# Exploring a nanobody interface on a Rhizobium RelE/StbE toxin

A surface that mixes greasy and charged side chains asks two things of a binder: cover the nonpolar atoms closely, and leave the charges with either a partner or access to water. This site on an addiction module toxin of the RelE/StbE family, from Rhizobium, posed that problem. It was mostly helical, with leucines, valines and an isoleucine alongside arginines, a lysine and a glutamate.

A script proposed changes to a nanobody, and each variant was compared with the best design so far, called the reference. All structures and binding outcomes here were computed, and none was measured.

Target sequence: MPSVRLTQHALRDLERMRAFLRSKNAAAAKKASTKIVQTIQMLSSQPDMGRPIEDSQRGLRELIVRFGHDGYVVLYQYIGEEVLIAAIRHGREDGYK

Starting nanobody: EVQLVESGGGVVQPGGSLRLSCAASGFLSLLYDMYWYRQAAGIERELIASIAVSGSTNYVDSVKGRFTISRDNSENTMYLQMNSLRAEDTGLYYCAAAVDGLDEDEDEDDIDYWGQGTLVTVSS

Predicted complex (target, then binder):
């Protein structure tokens, strides 16, 4: 089964999203974070479940996390036996930050 | 299927050191905030150290400077390095994991997974 890792950028994205949600509703923040974590964990057994990104040469994929109205999108790379989470965004955000 | 297994407890003299390990299985601990709790006889279990997904750490005053929490995500394992041990450090040490659980008012009800504990005894 592939190893799953997060880049520093993805860790900052996760922290930013948790902080934003916590400022609005702590219970919602826990639920959203749980859904993101559970969906990312599926990549350890189904690393190719995300959709390939057009023009990517190195296995970049996007995984949709269904939560609330807009959900979240996880950008990751699957090469060999490694899944690398590169970024996480809310469904309404303009790209990755 | 989900397990947290503590190890490394034992008997040590005051001033001694121990390193506790918490091995996780059935989930990716790198996605969780991780904690060490301890429970001395006759006392409620208390949070003593935490490490966030980001790597940020926190400690209660009684262990600051003596204990260091860390994690090795490639081994799915968290550690507690305990130096300068004192008699009052005697107790059962538990590891715990939670999604989005770090808060000053953190309640044990937010913990998603608990270990079974490892005993640390500090005596002459």
């Amino acid at each position: 089964m592939p190893s799953v890792r997060l880049t520093q950028h993805a860790l900052r994205d996760l922290e930013r999203m948790r902080a934003f949600l916590r400022s609005k509703n702590a219970a919602a923040a826990k639920k959203a974070s749980t859904k993101i974590v559970q969906t990312i964990q599926m990549l350890s057994s189904q690393p190719d479940m995300g959709r390939p990104i057009e023009d990517s040469q190195r296995g970049l994929r996007e995984l949709i996390v269904r939560f609330g109205h807009d959900g979240y999108v996880v950008l990751y790379q699957y090469i060999g036996e490694e899944v690398l989470i590169a970024a996480i965004r809310h469904g309404r955000e303009d790209g990755y930050k | 299927e989900v397990q947290l297994v503590e190890s490394g407890g034992g008997v040590v003299q005051p001033g001694g050191s121990l390193r506790l390990s918490c091995a996780a299985s059935g989930f990716l601990s790198l996605l969780y905030d991780m904690y060490w709790y301890r429970q001395a006889a006759g006392i409620e279990r208390e949070l003593i150290a935490s490490i966030a997904v980001s790597g940020s750490t926190n400690y209660v005053d009684s262990v600051k400077g003596r204990f260091t929490i860390s994690r090795d995500n490639s081994e799915n394992t968290m550690y507690l390095q305990m130096n300068s041990l004192r008699a009052e450090d005697t107790g059962l040490y538990y590891c715990a994991a939670a999604v989005d659980g770090l808060d000053e008012d953190e309640d044990e009800d937010d913990i998603d997974y608990w270990g079974q504990g490892t005993l640390v005894t500090v005596s002459s």

Residues are numbered sequentially along each chain, without an antibody numbering scheme. In the starting model, the nanobody's CDR1 loop lay against target V4, L6, V37, I40 and Q41 and reached across to R18. CDR2 sat near target L11, L14 and E15, while CDR3 met the stretch from R18 to V37.

## Round 1: Y32R/D33G

In CDR1, binder Y32 rested against target V37, and its neighbour D33 formed a salt bridge with target R18. Replacing them with arginine and glycine was predicted to impair binding severely.

The variant could not be placed reliably on the target, leaving no new contacts to inspect. Adding a positive charge while removing a negative one plausibly suited this arginine-rich site poorly, but the two effects could not be separated here. The starting design remained the reference.

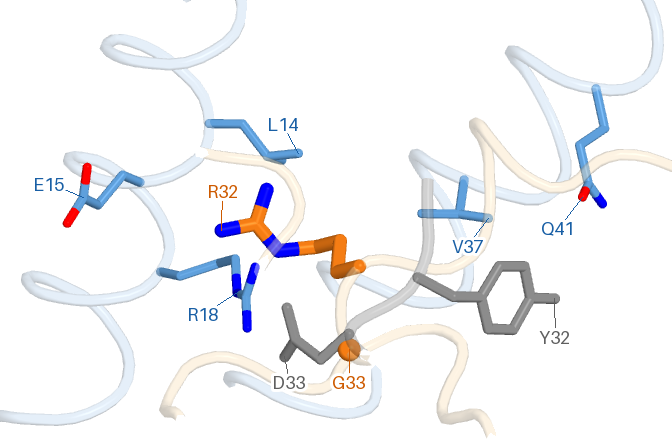
Y32R/D33G laid onto the reference pose near target R18 and V37, with old side chains in gray, new ones in orange and target residues in blue. These views use one predicted model apiece and draw its polar contacts as dashes; the text follows the consensus of the predictions, so the two can differ.

## Round 2: V99Q

Binder V99, in CDR3, sat against target S33 and V37 and shared a backbone hydrogen bond with K30. Glutamine in its place was expected to hurt a great deal, and was not kept.

Q99 hydrogen-bonded to target S33 and T34 and made a backbone hydrogen bond with R18, while binder D110 lost its bond to target K30. The new polar contacts apparently could not make up for exchanging a compact side chain for a long, flexible one that no longer met V37.

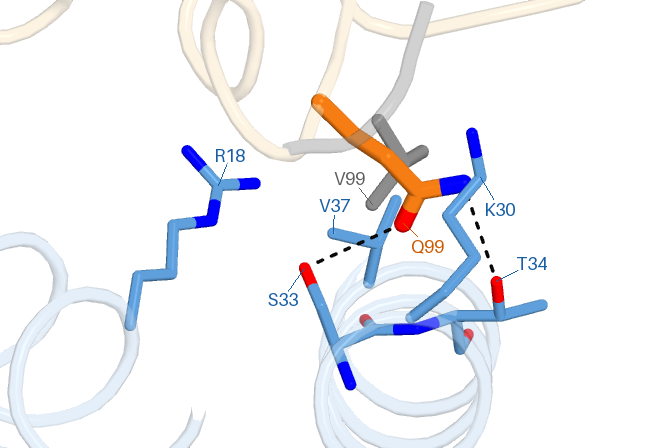
V99Q beside target R18, K30, S33, T34 and V37.

## Round 3: Y32R

This time binder Y32, with its contact to target V37, became arginine while binder D33 stayed in place. The prediction was again a severe impairment of binding, and the reference stood.

No dependable pose emerged. The tyrosine change was therefore damaging by itself, perhaps because an aromatic ring covers a nonpolar valine better than a charged chain does, or because it supports the shape of CDR1.

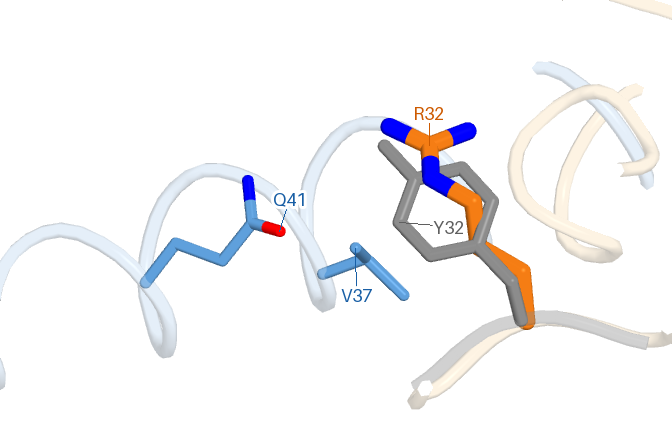
Y32R overlaid on the reference pose, next to target V37 and Q41.

## Round 4: V99T

Threonine replaced binder V99, the CDR3 residue lying against target S33 and V37. Predicted binding was essentially unchanged, so valine stayed.

T99 retained those contacts, hydrogen-bonded to target K30 and T34, and made a backbone hydrogen bond with R18. Threonine has nearly the shape of valine, with a hydroxyl in place of a methyl group. Set beside the glutamine result, this suggested that a small, branched shape mattered more than extra hydrogen bonds.

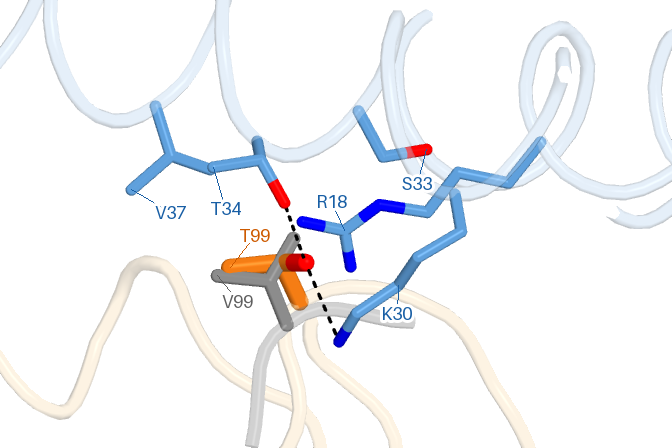
V99T among target R18, K30, S33, T34 and V37.

## Round 5: L28N/S54E

Binder L28 in CDR1 leaned on target V4 and Q41, with a backbone hydrogen bond to the latter, while binder S54 in CDR2 only grazed target E15. Together, asparagine at 28 and glutamate at 54 were expected to hurt, and neither was retained.

N28 held on to Q41 but lost V4. E54 lay against target L11 and E15 and made a backbone hydrogen bond with Q8, and binder D33 also came close to E15. Lost nonpolar contact and crowded negative charges were both plausible causes.

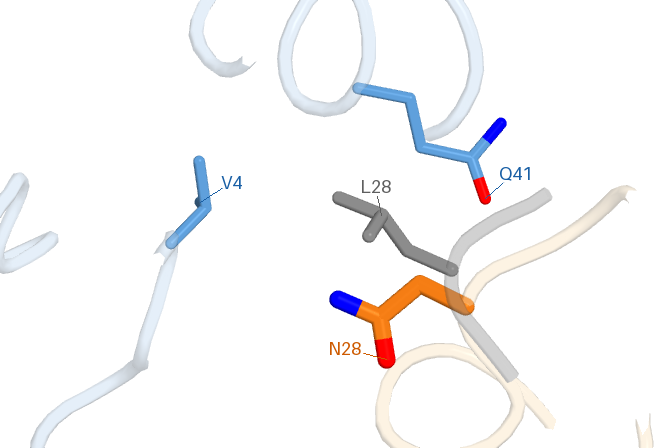
L28N with target V4 and Q41.

## Round 6: F27Y

Binder F27, in CDR1, made only glancing contact with target Q41. Adding a hydroxyl to make tyrosine was predicted to impair binding sharply, so the reference held.

Y27 remained just as peripheral, but neighbouring L28 lost its backbone hydrogen bond to target Q41, and CDR3 picked up contacts with target K30 and T34. A shift in CDR1 may have been responsible, although the contacts did not account well for so large an effect.

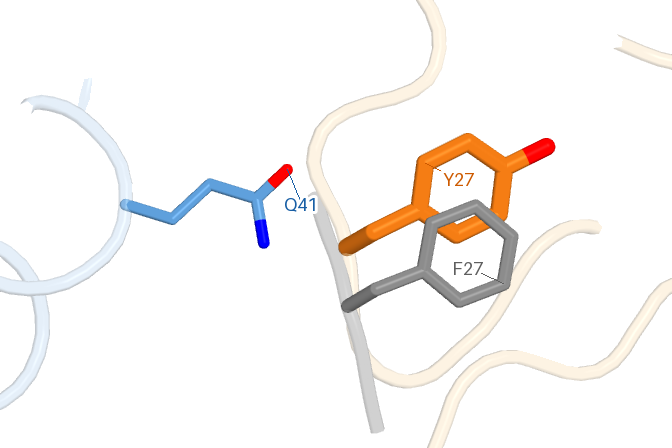
F27Y near target Q41.

## Round 7: L30W/D100Y

Two aromatic residues went in together. Binder L30 in CDR1 had brushed target V4 and L6, and binder D100 in CDR3 had lain against target R18 and K30 while forming a salt bridge with R22. The pair was expected neither to help nor to hurt, and was not adopted.

W30 hydrogen-bonded to the backbone of target V4. Y100 gave up the salt bridge but lay along target R18, R22 and K30, while binder L31 lost touch with target I40. Gains and losses may have cancelled, or both positions may have been tolerant.

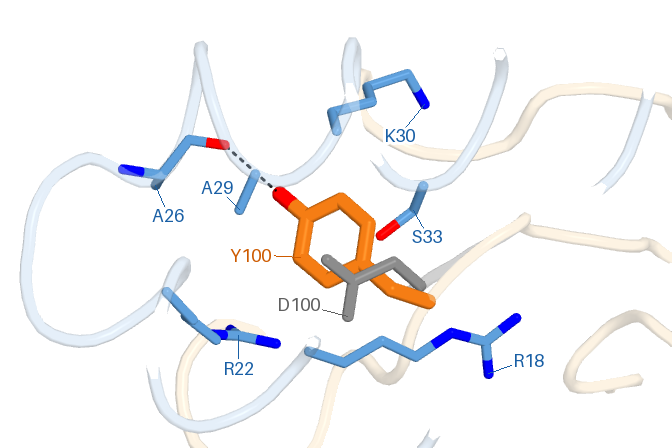
D100Y surrounded by target residues including R18, R22 and K30.

## Round 8: L28N

Asparagine alone now replaced binder L28, which had contacted target V4 and Q41. This change was predicted to impair binding, and leucine stayed.

Only the backbone hydrogen bond to Q41 survived. The asparagine thus carried a cost without S54E, probably because a short polar amide covers V4 poorly.

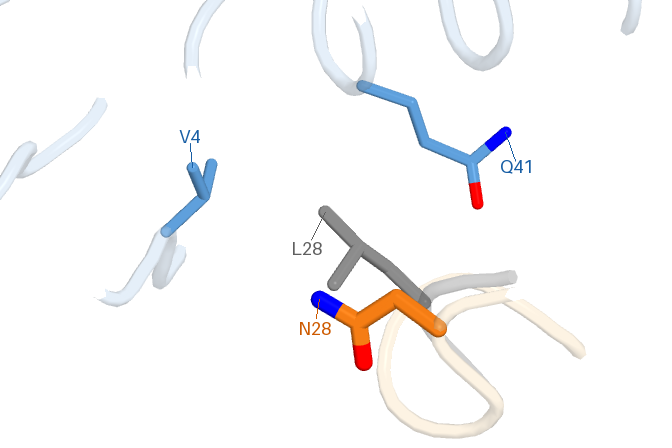
The single change L28N beside target V4 and Q41.

## Round 9: D100N

Binder D100, the salt-bridge partner of target R22, was exchanged for its neutral counterpart, asparagine. The prediction showed little difference in binding, leaving the reference as it was.

N100 made a backbone hydrogen bond with target R22, hydrogen-bonded to S33 and nestled against A29 and K30. The negative charge seemed dispensable, as it can be when water competes for an exposed salt bridge.

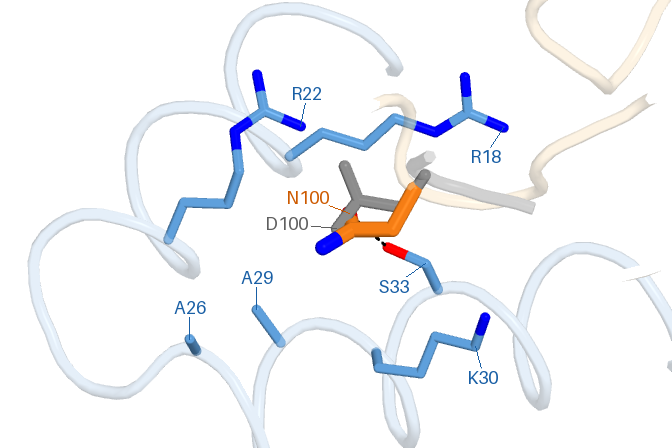
D100N with target R18, R22, A26, A29, K30 and S33.

## Round 10: V53I

In CDR2, binder V53 only just reached target L11, L14 and R18. Lengthening it by one carbon to isoleucine was predicted to improve binding, and this variant became the reference.

I53 settled against target L14, E15 and R18. CDR3 also gained contacts, with binder V99 against target K30 and T34 and binder D100 hydrogen-bonded to target S33. The added carbon probably filled a gap, reaching both the leucine and the nonpolar stems of the charged residues.

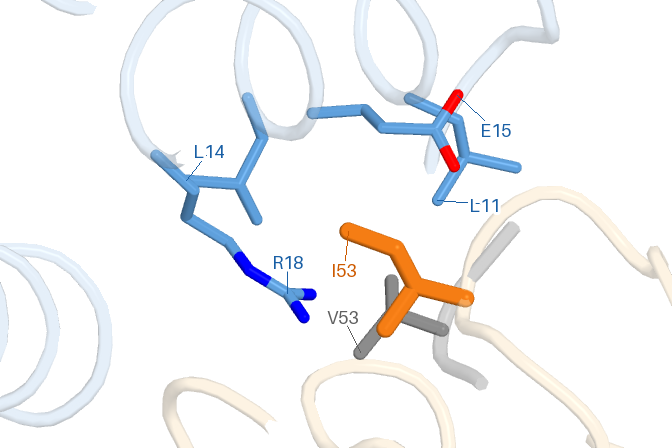
V53I facing target L11, L14, E15 and R18.

## Round 11: S54T/D100A

In the new reference, binder S54 hydrogen-bonded to target E15. Binder D100 formed salt bridges with target R18 and R22, touched K30 and hydrogen-bonded to S33. Threonine at 54 with alanine at 100 was expected to help, and both joined V53I in the reference.

T54 rested against E15 in place of the hydrogen bond. A100 kept a backbone hydrogen bond with target R22 and lay against A29 and K30. Binder V99 gained a backbone hydrogen bond with target R18, while binder D110 lost its own with K30. Nonpolar contact may have served better than polar groups that must shed water, but neither change could be credited alone.

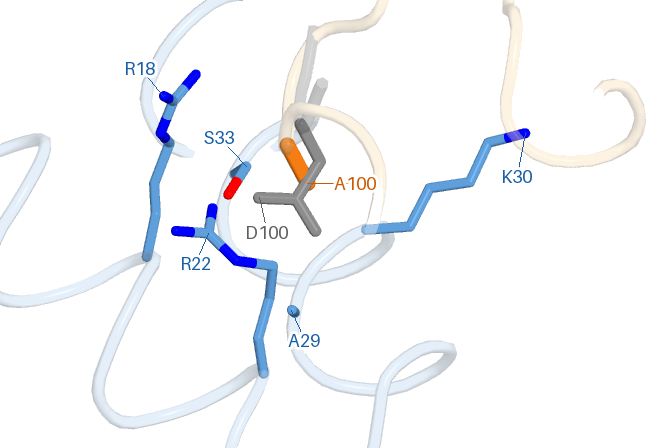
D100A beside target R18, R22, A29, K30 and S33.

## Round 12: L28I

Binder L28, still against target V4 and Q41, was swapped for its isomer isoleucine. No appreciable effect on binding was predicted, and the reference kept leucine.

I28 preserved both contacts and the backbone hydrogen bond, and binder L30 gained contact with target L11. Nonpolar character at about this size appeared to matter more than where the side chain branched.

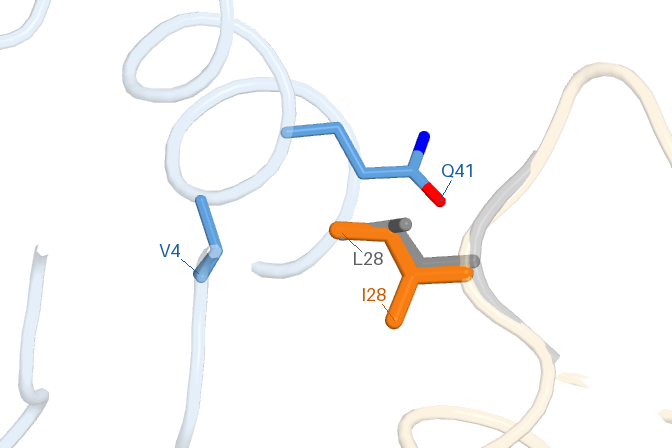
L28I next to target V4 and Q41.

## Round 13: L30A

Binder L30 hovered at the edge of contact with target V4, L6 and L11. Trimming it to alanine was predicted to improve binding, and L30A was carried forward in the reference.

A30 only skimmed L11. Elsewhere, binder T54 gained contact with target R12, and binder A100 lost contact with target A29. These contacts did not clearly explain the gain. Removing a poorly engaged side chain may have let the loops settle, though the earlier variant with tryptophan here had shown no net penalty for bulk.

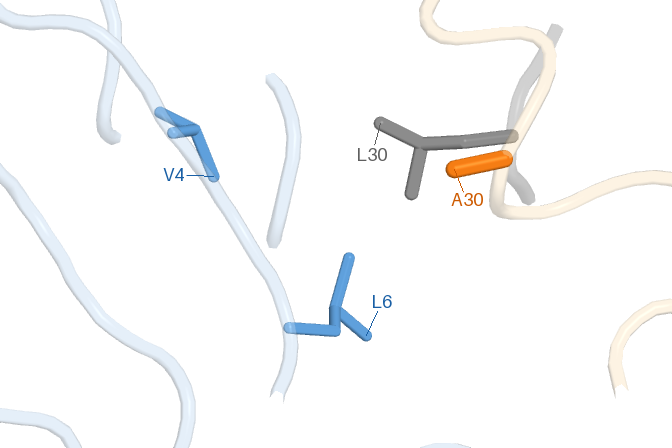
L30A near target V4 and L6.

## Round 14: L28N

Asparagine was tried at position 28 of the updated reference, where the binder's leucine still met target V4 and Q41. Once more it was expected to hurt, and it was set aside.

N28 stayed with Q41 but let go of V4, and binder L31 lost contact with target I40. The same result in a different background strengthened the inference that covering V4 was useful.

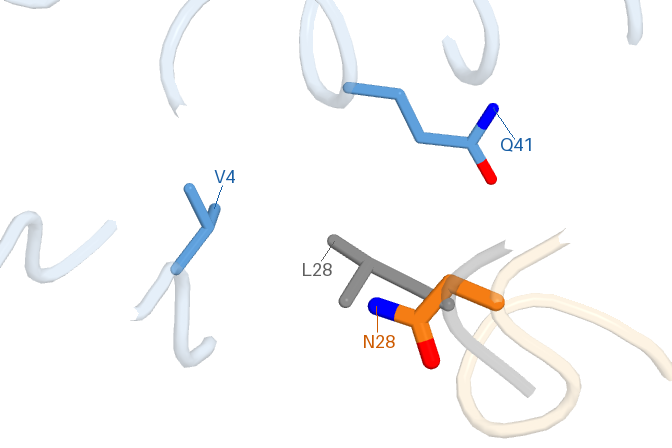
L28N in the updated reference, with target V4 and Q41.

## Round 15: Y32N/D109E

Binder Y32, resting on target V37, became asparagine, and binder D109, a CDR3 residue at the fringe of target K30, became glutamate. The combination was predicted to impair binding greatly, so the reference did not move.

The model gave no trustworthy arrangement of the complex. Given Y32R, loss of the tyrosine was the likelier cause, although a contribution from D109E could not be excluded.

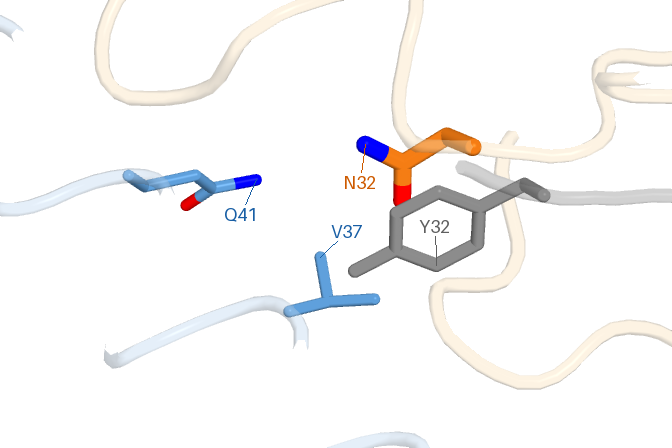
Y32N shown with target V37 and Q41.

## Round 16: V99Y

Binder V99 now sat against target S33, T34 and V37, with a backbone hydrogen bond to R18. A tyrosine there was expected to hurt badly, and valine was retained.

Y99 kept the backbone bond and the contacts with T34 and V37 but lost S33, and binder T54 parted from target R12. Binder D110 regained its bond to target K30, evidently to little benefit. The ring was probably too large for a spot that accommodated valine or threonine.

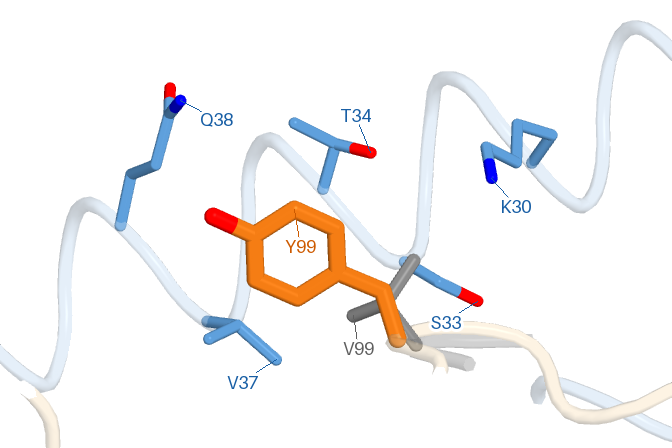
V99Y alongside target K30, S33, T34, V37 and Q38.

## Round 17: L28F/A98V

Both changes added nonpolar bulk: phenylalanine for binder L28, which met target V4 and Q41, and valine for binder A98 in CDR3, which scarcely reached target R18. They were predicted to impair binding and were dropped.

F28 reproduced leucine's contacts, and V98 remained marginal. Binder A100 shifted from target K30 to A29. Such small differences offered no clear explanation, and either change could have been responsible.

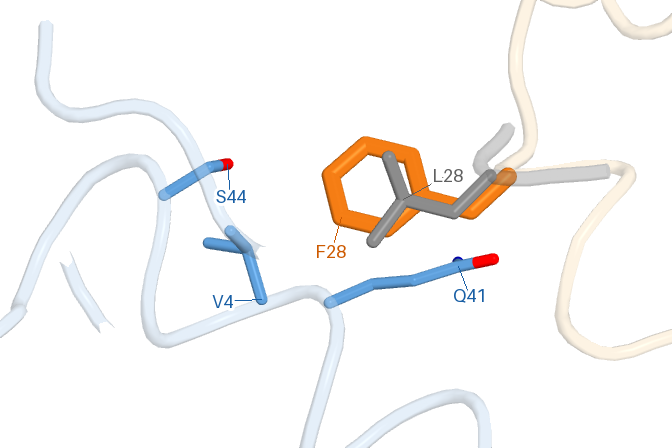
L28F with target V4, Q41 and S44.

## Round 18: V99M/D112Y

In CDR3, methionine replaced binder V99, against target S33, T34 and V37, and tyrosine replaced binder D112, the salt-bridge partner of target K30. This pair was expected to hurt severely, and the reference was unchanged.

M99 touched T34 and V37 but lost S33, while Y112 merely grazed T34 and made no salt bridge. Binder D33 also lost its salt bridge with target R18, and binder I53 withdrew from target E15 and R18. The longer residue at 99, the missing charge at 112, or both may have unseated the neighbouring loops.

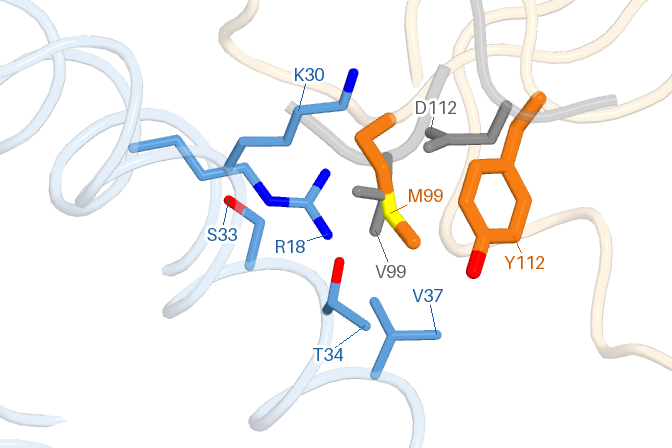
V99M/D112Y near target R18, K30, S33, T34 and V37.

## Round 19: L31W/V99Q

Binder L31 in CDR1 was tucked among target L6, V37 and I40, and binder V99 lay against target S33, T34 and V37. Changing them to tryptophan and glutamine was predicted to impair binding heavily, and neither was kept.

No reliable pose was found. V99Q had already been damaging alone in the starting design, so this round could not show whether tryptophan also overfilled the nonpolar patch.

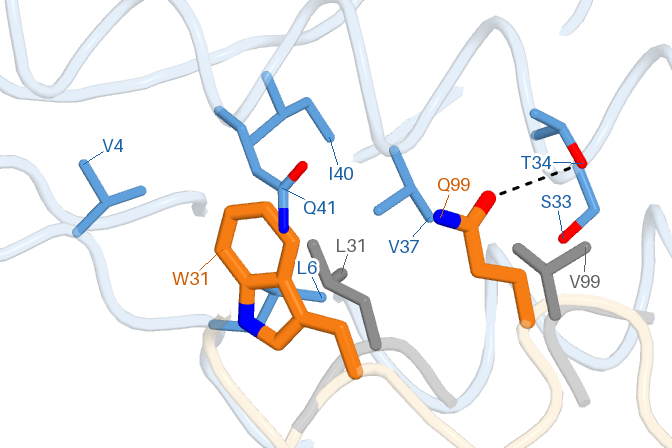
L31W/V99Q with target residues including L6, S33, T34, V37 and I40.

## The resulting design: L30A/V53I/S54T/D100A

The best design overall was the reference established in round 13. It was predicted to bind much better than the starting nanobody, and its interface was modelled with confidence.

Final nanobody: EVQLVESGGGVVQPGGSLRLSCAASGFLSALYDMYWYRQAAGIERELIASIAITGSTNYVDSVKGRFTISRDNSENTMYLQMNSLRAEDTGLYYCAAAVAGLDEDEDEDDIDYWGQGTLVTVSS

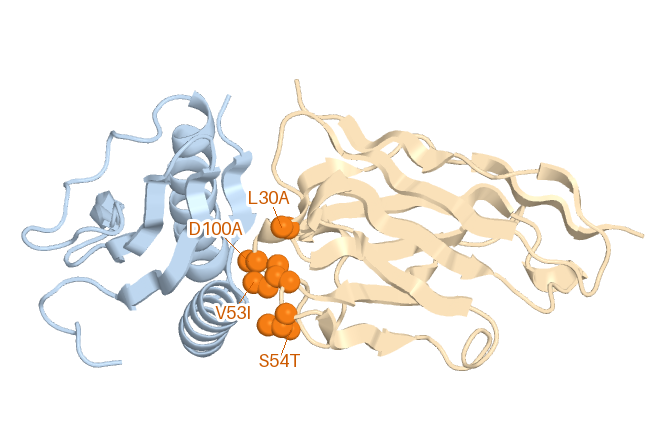
The whole final complex, with the target in pale blue, the binder in pale orange and the side chains of L30A/V53I/S54T/D100A as orange spheres.

## What this target wants from a binder

The predictions favored nonpolar cover for target V4, L6, V37 and I40, supplied by binder L28, L31 and Y32. Position 28 accepted leucine or isoleucine, while asparagine consistently did worse. Every variant lacking Y32 fared very poorly, and even a hydroxyl added to nearby F27 was costly.

Size preferences differed from place to place. Binder position 99 favored a small, branched residue, valine or threonine, against target S33, T34 and V37. Position 53 benefited from the longer reach of isoleucine toward target L14, E15 and R18, whereas peripheral position 30 did better with alanine than leucine. Threonine at 54 and alanine at 100 were favored as a pair.

The basic surface did not call for an acid at every opportunity, since the charge at binder position 100 was dispensable. Salt bridges from binder D33 to target R18 and binder D112 to target K30 persisted in the final model and seemed prudent to keep, though neither was tested alone. Above all, the predictions favored avoiding long or bulky residues at 99, and avoiding polar replacements for the CDR1 side chains that covered the target's nonpolar patch.